# Side-chain replacements in a minibinder against interleukin-33

The target is rodent interleukin-33.

Target sequence: DKMTHFKNSLSKELFMVTKSCASLSTYNNQHVRFIWEDGNYVTNVEDQPKDQEKDKVLLRYYESPYPSSESGDGVDGKMLMVNLSPTKDRDILLHANNKAQSVELQKCKTPLPDQAFFVLHKESSDFVSFECKSNRGMYIGVKDNQLALVEGKNQTSDNIMFKLSLM

Starting binder sequence: GISAEELREKWRELRRLRRRIIREYRRAMGLSDEDFDEDFDQEAYNEALDAFMSEADKRAFRRFVEAFLAR

Predicted starting complex, target first:
Amino acid sequence: DKMTHFKNSLSKELFMVTKSCASLSTYNNQHVRFIWEDGNYVTNVEDQPKDQEKDKVLLRYYESPYPSSESGDGVDGKMLMVNLSPTKDRDILLHANNKAQSVELQKCKTPLPDQAFFVLHKESSDFVSFECKSNRGMYIGVKDNQLALVEGKNQTSDNIMFKLSLM
Amino acid sequence: GISAEELREKWRELRRLRRRIIREYRRAMGLSDEDFDEDFDQEAYNEALDAFMSEADKRAFRRFVEAFLAR
Repeated sequence: DKMTHFKNSLSKELFMVTKSCASLSTYNNQHVRFIWEDGNYVTNVEDQPKDQEKDKVLLRYYESPYPSSESGDGVDGKMLMVNLSPTKDRDILLHANNKAQSVELQKCKTPLPDQAFFVLHKESSDFVSFECKSNRGMYIGVKDNQLALVEGKNQTSDNIMFKLSLM
Repeated sequence: GISAEELREKWRELRRLRRRIIREYRRAMGLSDEDFDEDFDQEAYNEALDAFMSEADKRAFRRFVEAFLAR
């Protein structure tokens, strides 16, 4: 339809900058995979890559003109945010579940919920972290060889540190 | 890395590029302010803009993310 109606939503202020496939690994060089298992996607963290194509995730990068009072790794209060998908199923997004302290890959309807967005922080020359937009202070980390949500400010910071290598 | 001021300059360049692309897209599609009401679907809009952009414009956005990550 040439007369596309673009709904006003909370994500109206989020502008998609670009998207890329990337290799995502942990502080201790384990590889993050999104794998189909038992009728659902799950996250998996493992020591050795088995197939370099399957060891990649799709990131979409968004600019948010957040007020300067909000924490972010941008300049003048601006932030990069991301959502994460399996490379083969782009409408499946990683969602924060704060009650269960988990992240879950789920098919998403528009408008995208805050739970599908993570603030991308550059923590050092080698590492980034992913802070929940829906519950600031909580970060993606690793538990039981899966991605999980953990508190970032007073825990082992290595657990929330990831290497992100773009294709 | 780059300095905070260099990154700030790159953010300004990114915003100028975004404004130009949006202006060109709206002109090409005949869009007006009425097309951006409460029913605005930001993700459909983002995908339409992505499909509209030239390869050079896409590379410019990618280079920004690369610069952000290289700090």

All structures and binding effects described here are computed rather than measured.

## Round 1: Asp37 to Gly

Binder loop residue Asp37, which only grazes target His5 and Lys7, becomes Gly. As modeled, this appears to leave binding unaffected, and the starting design remains the running best. Gly37 keeps a faint contact with target His5, and the lost side chain probably contributes little.

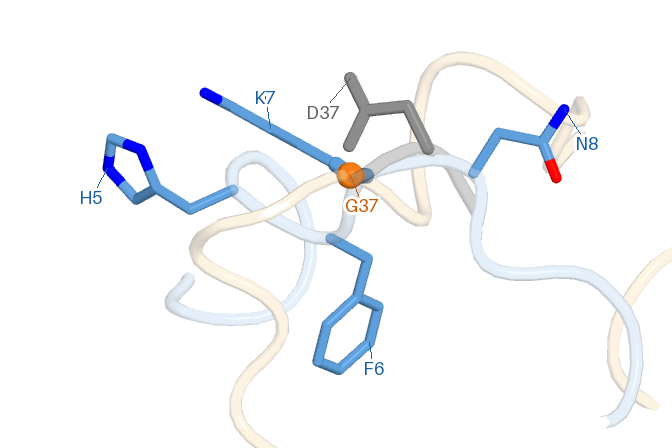
Asp37 to Gly, with the old side chain in gray, the new residue in orange, and target His5, Phe6, Lys7 and Asn8 in blue. Throughout, dashed lines are the polar contacts of just the one model drawn; the text follows the consensus of the predictions, so the two can differ.

## Round 2: Asp37 to Glu

The same Asp37, at the fringe of target His5 and Lys7, is lengthened to Glu. This variant is predicted to bind about as tightly as the running best, so Asp stays. Glu37 also just brushes target His5. With both Gly and Glu tolerated, the position looks peripheral.

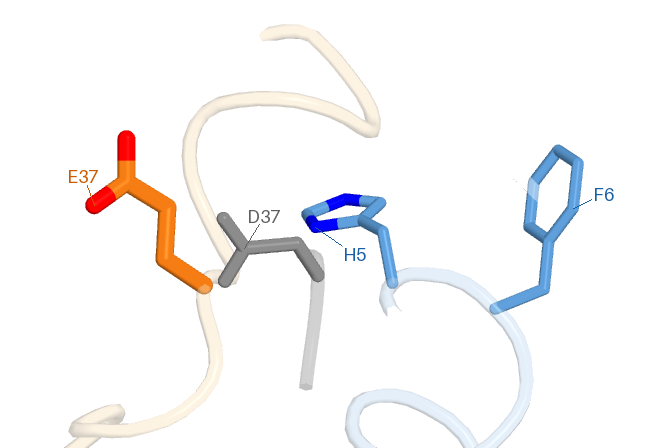
Asp37 to Glu, shown with target His5 and Phe6.

## Round 3: Glu43 to Asp

Glu43, in binder helix 2, hydrogen-bonds to target Tyr62 and lies against Tyr62, Thr110 and Leu112. Shortening it to Asp makes predicted binding stronger, and the replacement is carried forward.

Asp43 gives up target Tyr62, stays against Thr110 and Leu112, and hydrogen-bonds to the Leu112 backbone. Binder Asn46 gains a hydrogen bond to the backbone of target Met16, while binder Trp11 loses touch with target Val75. The shorter acid may let helix 2 sit better against the target backbone.

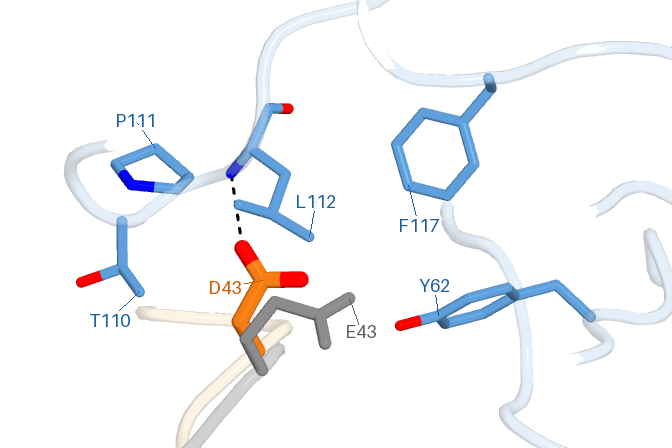
Glu43 to Asp, shown with target Tyr62, Thr110, Pro111, Leu112 and Phe117.

## Round 4: Leu14 to Arg

Leu14, in binder helix 1, rests against target Glu63. Arg is evaluated here, and the result is predicted to be a far looser binder than the running best. Leu stays.

Arg14 touches target Val17 and forms a salt bridge with Glu63, but binder Arg15 loses its own bridge to that acid. Binder Trp11 and Gln42 also lose contact with target Met79 and Glu13, respectively. The new bridge seems only to displace an existing one, while putting a charge beside a nonpolar valine.

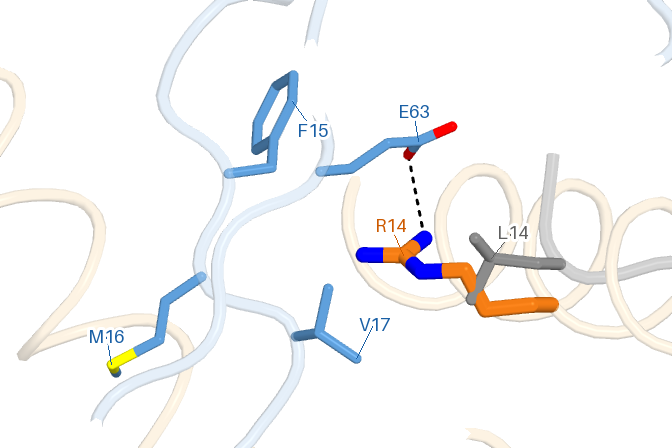
Leu14 to Arg, shown with target Phe15, Met16, Val17 and Glu63.

## Round 5: Asp50 to Lys

Asp50, in binder helix 2, touches target Met16 and forms a salt bridge with Lys19. Introduce Lys and what you get is a steep decline in predicted binding, so it is not kept.

Lys50 still reaches target Met16 but sets a positive charge near Lys19, and repulsion is the likely cost. Binder Asp41 also loses its hydrogen bond to target Thr110, and binder Asp43 its packing against target Leu112.

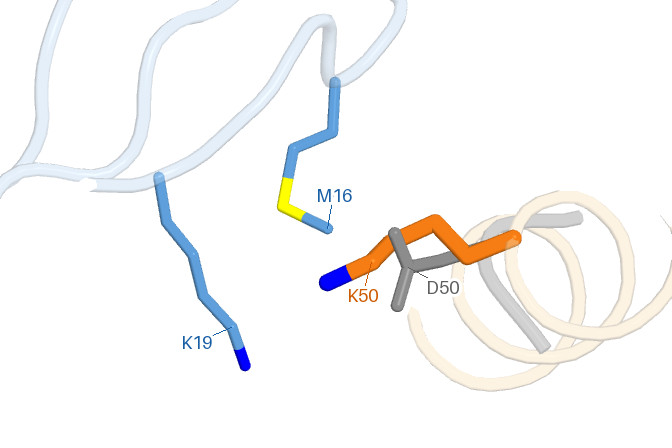
Asp50 to Lys, shown with target Met16 and Lys19.

## Round 6: Tyr45 to Asn

Tyr45, in binder helix 2, has no lasting target contact in the running best. With Asn in its place, interaction with the target is predicted to be strongly disfavored, and Tyr stays.

Asn45 holds no contact either, while binder Gln42 and Arg62 newly touch target Leu14 and Thr18, respectively. These contacts do not explain the loss. The ring may support the binder's own fold, and Asn is generally a poor helix former.

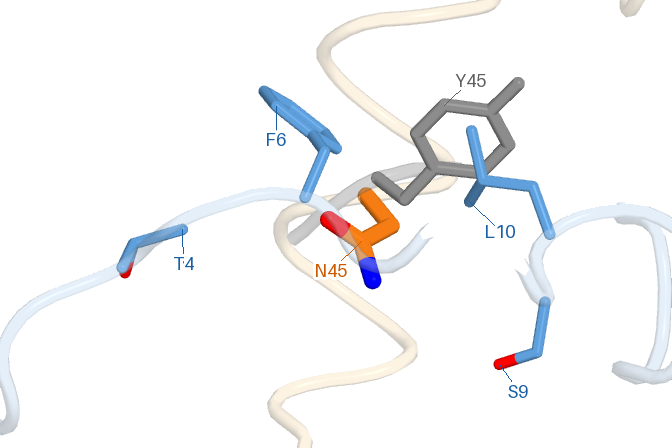
Tyr45 to Asn, shown with target Thr4, Phe6, Ser9 and Leu10.

## Round 7: Glu47 to Val

Glu47, in binder helix 2, lightly brushes target Met16 and Lys19. What is modeled here is Val, and it appears to impair binding, so Glu stays.

Val47 has no persistent contact with the target, and the hydrogen bond from binder Asp41 to target Thr110 disappears. One possible cause is that β-branched valine suits a helix poorly.

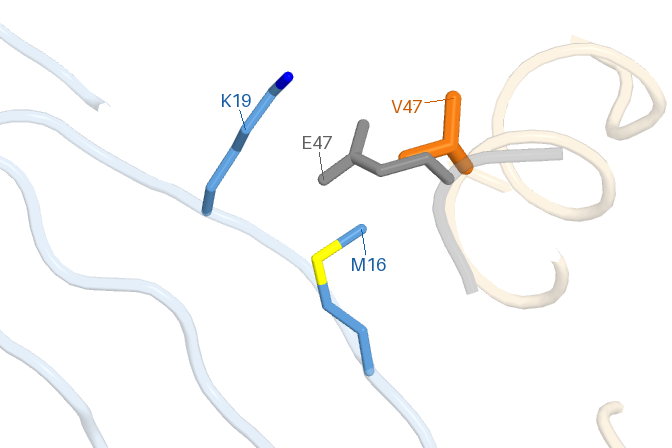
Glu47 to Val, shown with target Met16 and Lys19.

## Round 8: Phe68 to His

Phe68, in binder helix 3, sits against target Leu80 and Leu120. The His variant is predicted to bind less tightly than the running best and is set aside.

His68 keeps only target Leu80, and the binder shifts on the target. Binder Leu69 trades target Leu164 for Leu120, binder Asp41 settles against target Thr110, and binder Glu47 pairs with target Arg60. A smaller, more polar ring probably covers the two leucines less well.

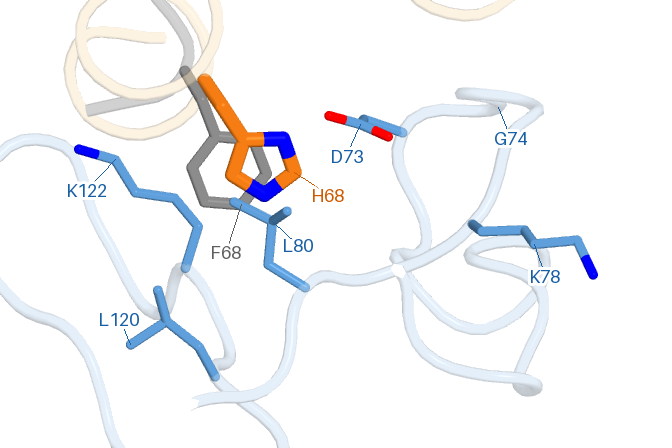
Phe68 to His, shown with target Asp73, Gly74, Lys78, Leu80, Leu120 and Lys122.

## Round 9: Leu31 to Ile

Leu31, in a binder loop, has no regular contact with the target. Replacing it with Ile makes predicted binding essentially no different, and Leu stays.

Ile31 is equally uninvolved. Binder Asp43 loses its hydrogen bond to target Leu112, and binder Asp50 its salt bridge to target Lys19, which suggests that neither is decisive.

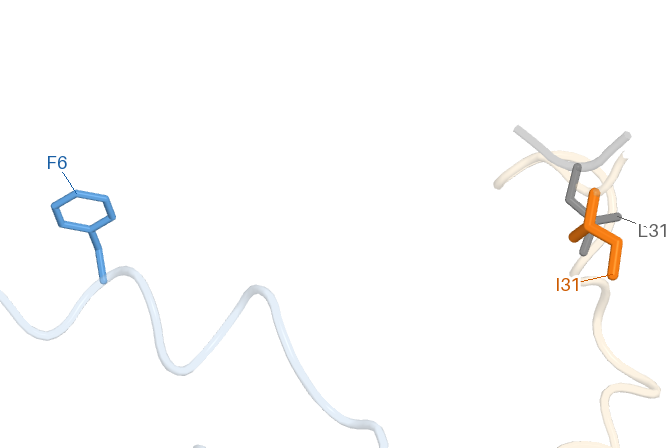
Leu31 to Ile, shown with target Phe6.

## Round 10: Leu49 to Val

Leu49, in binder helix 2, leans on target Phe15. Val is evaluated in its place, and the result is computed to be a looser binder than the running best. Leu stays.

Val49 no longer holds target Phe15, probably because it is too short. Binder Asp43 and Asn46 lose hydrogen bonds to the target backbone, and binder Gln42 leaves target Glu13. New contacts from binder Asp41 to target Thr110 and from binder Glu47 to target Arg60 apparently do not compensate.

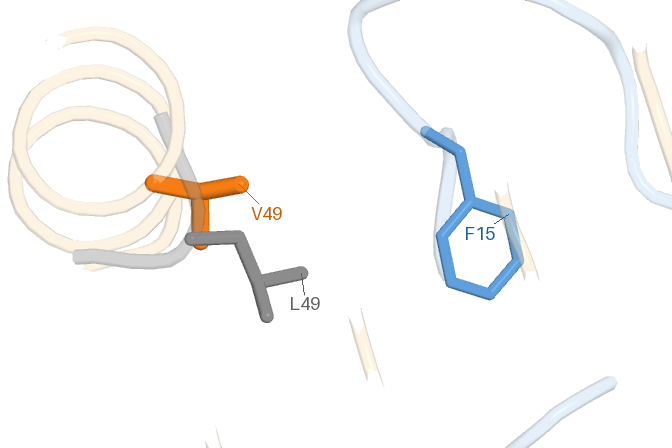
Leu49 to Val, shown with target Phe15.

## Round 11: Gln42 to Tyr

Gln42, in binder helix 2, touches target Glu13 and hydrogen-bonds to the Leu14 backbone. Introduce Tyr and what you get is an improvement in predicted binding, making this the running best.

Tyr42 loses that hydrogen bond but lies along target Lys12 and Glu13. Binder Met53 meets target Phe15 and binder Glu47 forms a salt bridge with target Arg60, while binder Asp41 loses its hydrogen bond to target Thr110. The broad ring plausibly covers the aliphatic stems of its charged neighbors better than Gln does.

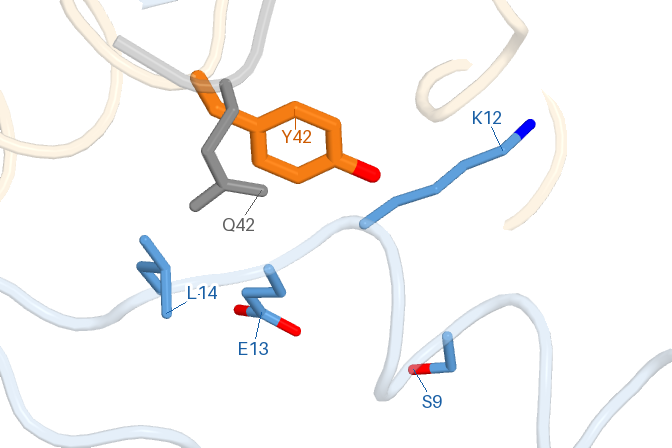
Gln42 to Tyr, shown with target Ser9, Lys12, Glu13 and Leu14.

## Round 12: Arg26 to Tyr

Arg26, in binder helix 1, makes no sustained target contact. With Tyr there, interaction with the target is expected to be largely unaffected, so Arg stays.

Tyr26 does not engage the target either. Binder Ile22, Phe40 and Tyr42 gain contact with target Phe15, while binder Leu14 leaves target Glu63 and binder Asp43 leaves target Leu112. These changes may cancel out.

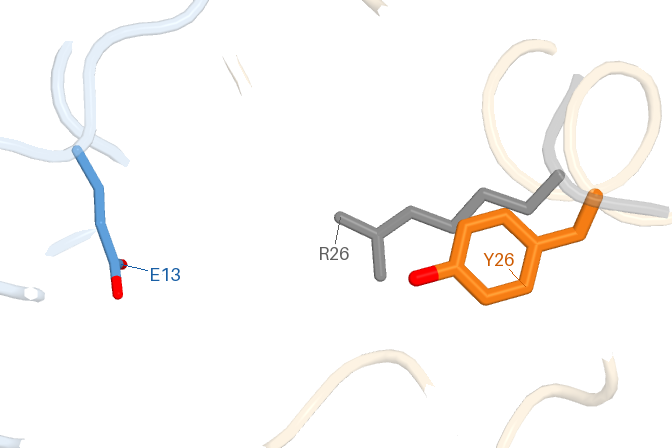
Arg26 to Tyr, shown with target Glu13.

## Round 13: Arg71 to Gln

Arg71, at the binder's C-terminus, lies against target Lys122. What is modeled here is Gln, and it appears to leave binding unaffected. Arg stays.

Gln71 keeps the same contact, which therefore seems not to depend on charge. Binder Arg15 gains a hydrogen bond to the backbone of target Gly77, and binder Ile22 takes over from Met53 against target Phe15.

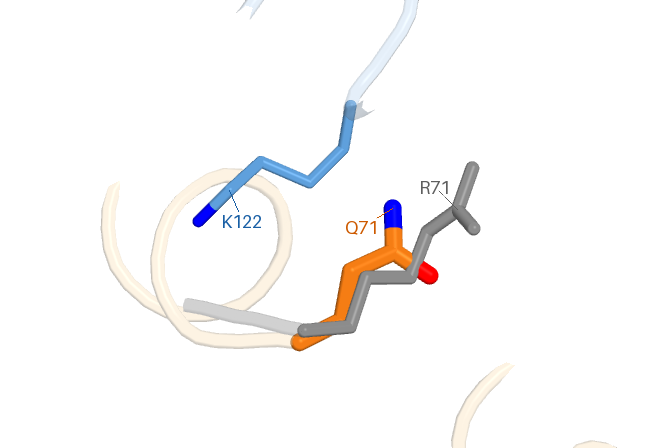
Arg71 to Gln, shown with target Lys122.

## Round 14: Tyr42 to Phe

Binder Tyr42, lying along target Lys12 and Glu13, loses its hydroxyl to become Phe. This variant is predicted to bind about as tightly as the running best, and Tyr stays.

Phe42 retains only target Glu13. Since both aromatics fare alike, the gain over Gln probably comes from the ring itself.

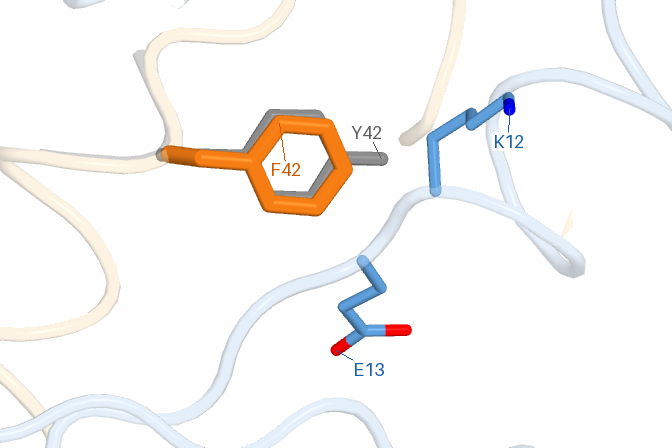
Tyr42 to Phe, shown with target Lys12 and Glu13.

## Round 15: Glu47 to Asn

In the running best, binder Glu47 now forms salt bridges from helix 2 to target Lys19 and Arg60. Replacing it with Asn makes computed binding about the same, and Glu stays.

Asn47 loses both bridges, while binder Arg15 gains a hydrogen bond to the backbone of target Pro65. The bridges may be worth little, as is common at exposed sites. Valine's earlier penalty may then reflect its branched, nonpolar side chain more than lost charge, though the two backgrounds differ.

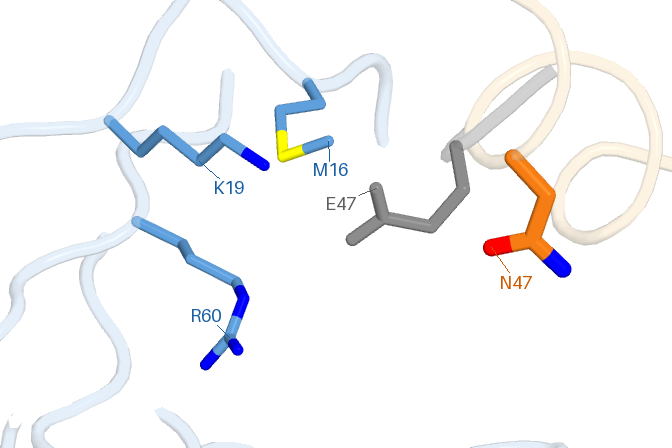
Glu47 to Asn, shown with target Met16, Lys19 and Arg60.

## Round 16: Asp50 to Tyr

Asp50, in binder helix 2, now touches only target Met16. Under the Tyr variant, interaction with the target is predicted to be favored, and the replacement is kept.

Tyr50 spreads across target Met16, Thr18 and Lys19. Binder Asp43 gains a hydrogen bond to target Ser11 and binder Glu47 meets target Met16, while binder Asn46 loses its packing against target Phe15 and Met16. An acid is evidently not required here. A neutral ring likely adds contact area without the repulsion that Lys brings.

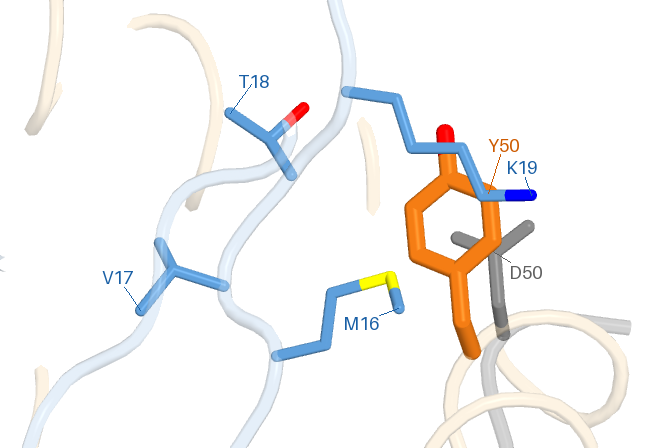
Asp50 to Tyr, shown with target Met16, Val17, Thr18 and Lys19.

## The resulting design

The overall best design combines Gln42 to Tyr, Glu43 to Asp and Asp50 to Tyr, all in helix 2. It is predicted to bind far better than the start, and its interface is modeled with confidence.

Final binder sequence: GISAEELREKWRELRRLRRRIIREYRRAMGLSDEDFDEDFDYDAYNEALYAFMSEADKRAFRRFVEAFLAR

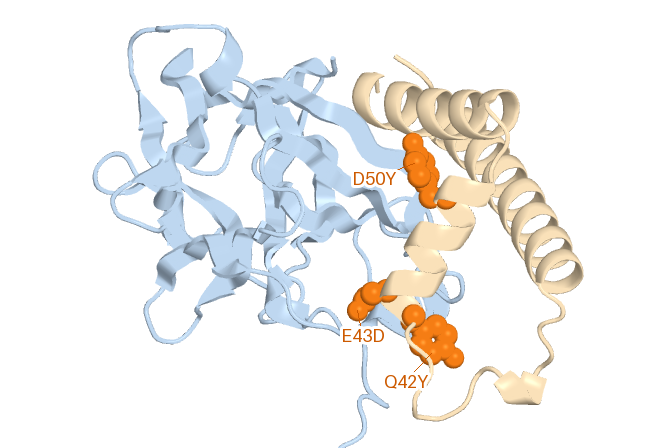
The final complex, with the target in pale blue, the binder in pale orange and the side chains that differ from the start as orange spheres.

## What the target wants from a binder

The predictions favor large nonpolar side chains against the target's strands: binder Leu49 on target Phe15, binder Phe68 on target Leu80 and Leu120, and binder Leu14 beside target Val17. Binder Trp11, Phe61, Phe64, Val65 and Leu69 extend this surface, and binder Arg8 and Arg18 pair with target Asp76 and Glu63, respectively, although no round tests these positions.

Along binder helix 2, the predictions favor an aromatic ring at 42 near target Lys12, a short acid at 43 that reaches target Ser11 and the Leu112 backbone, and Tyr at 50 across target Met16, Thr18 and Lys19. Binder positions 26, 31, 37 and 71 tolerate the replacements tried.

On the binder, the predictions disfavor a positive charge at 14 or 50, smaller side chains at 49 or 68, and Val at 47. They also strongly favor Tyr over Asn at 45, so a residue without lasting target contact is not necessarily free to change.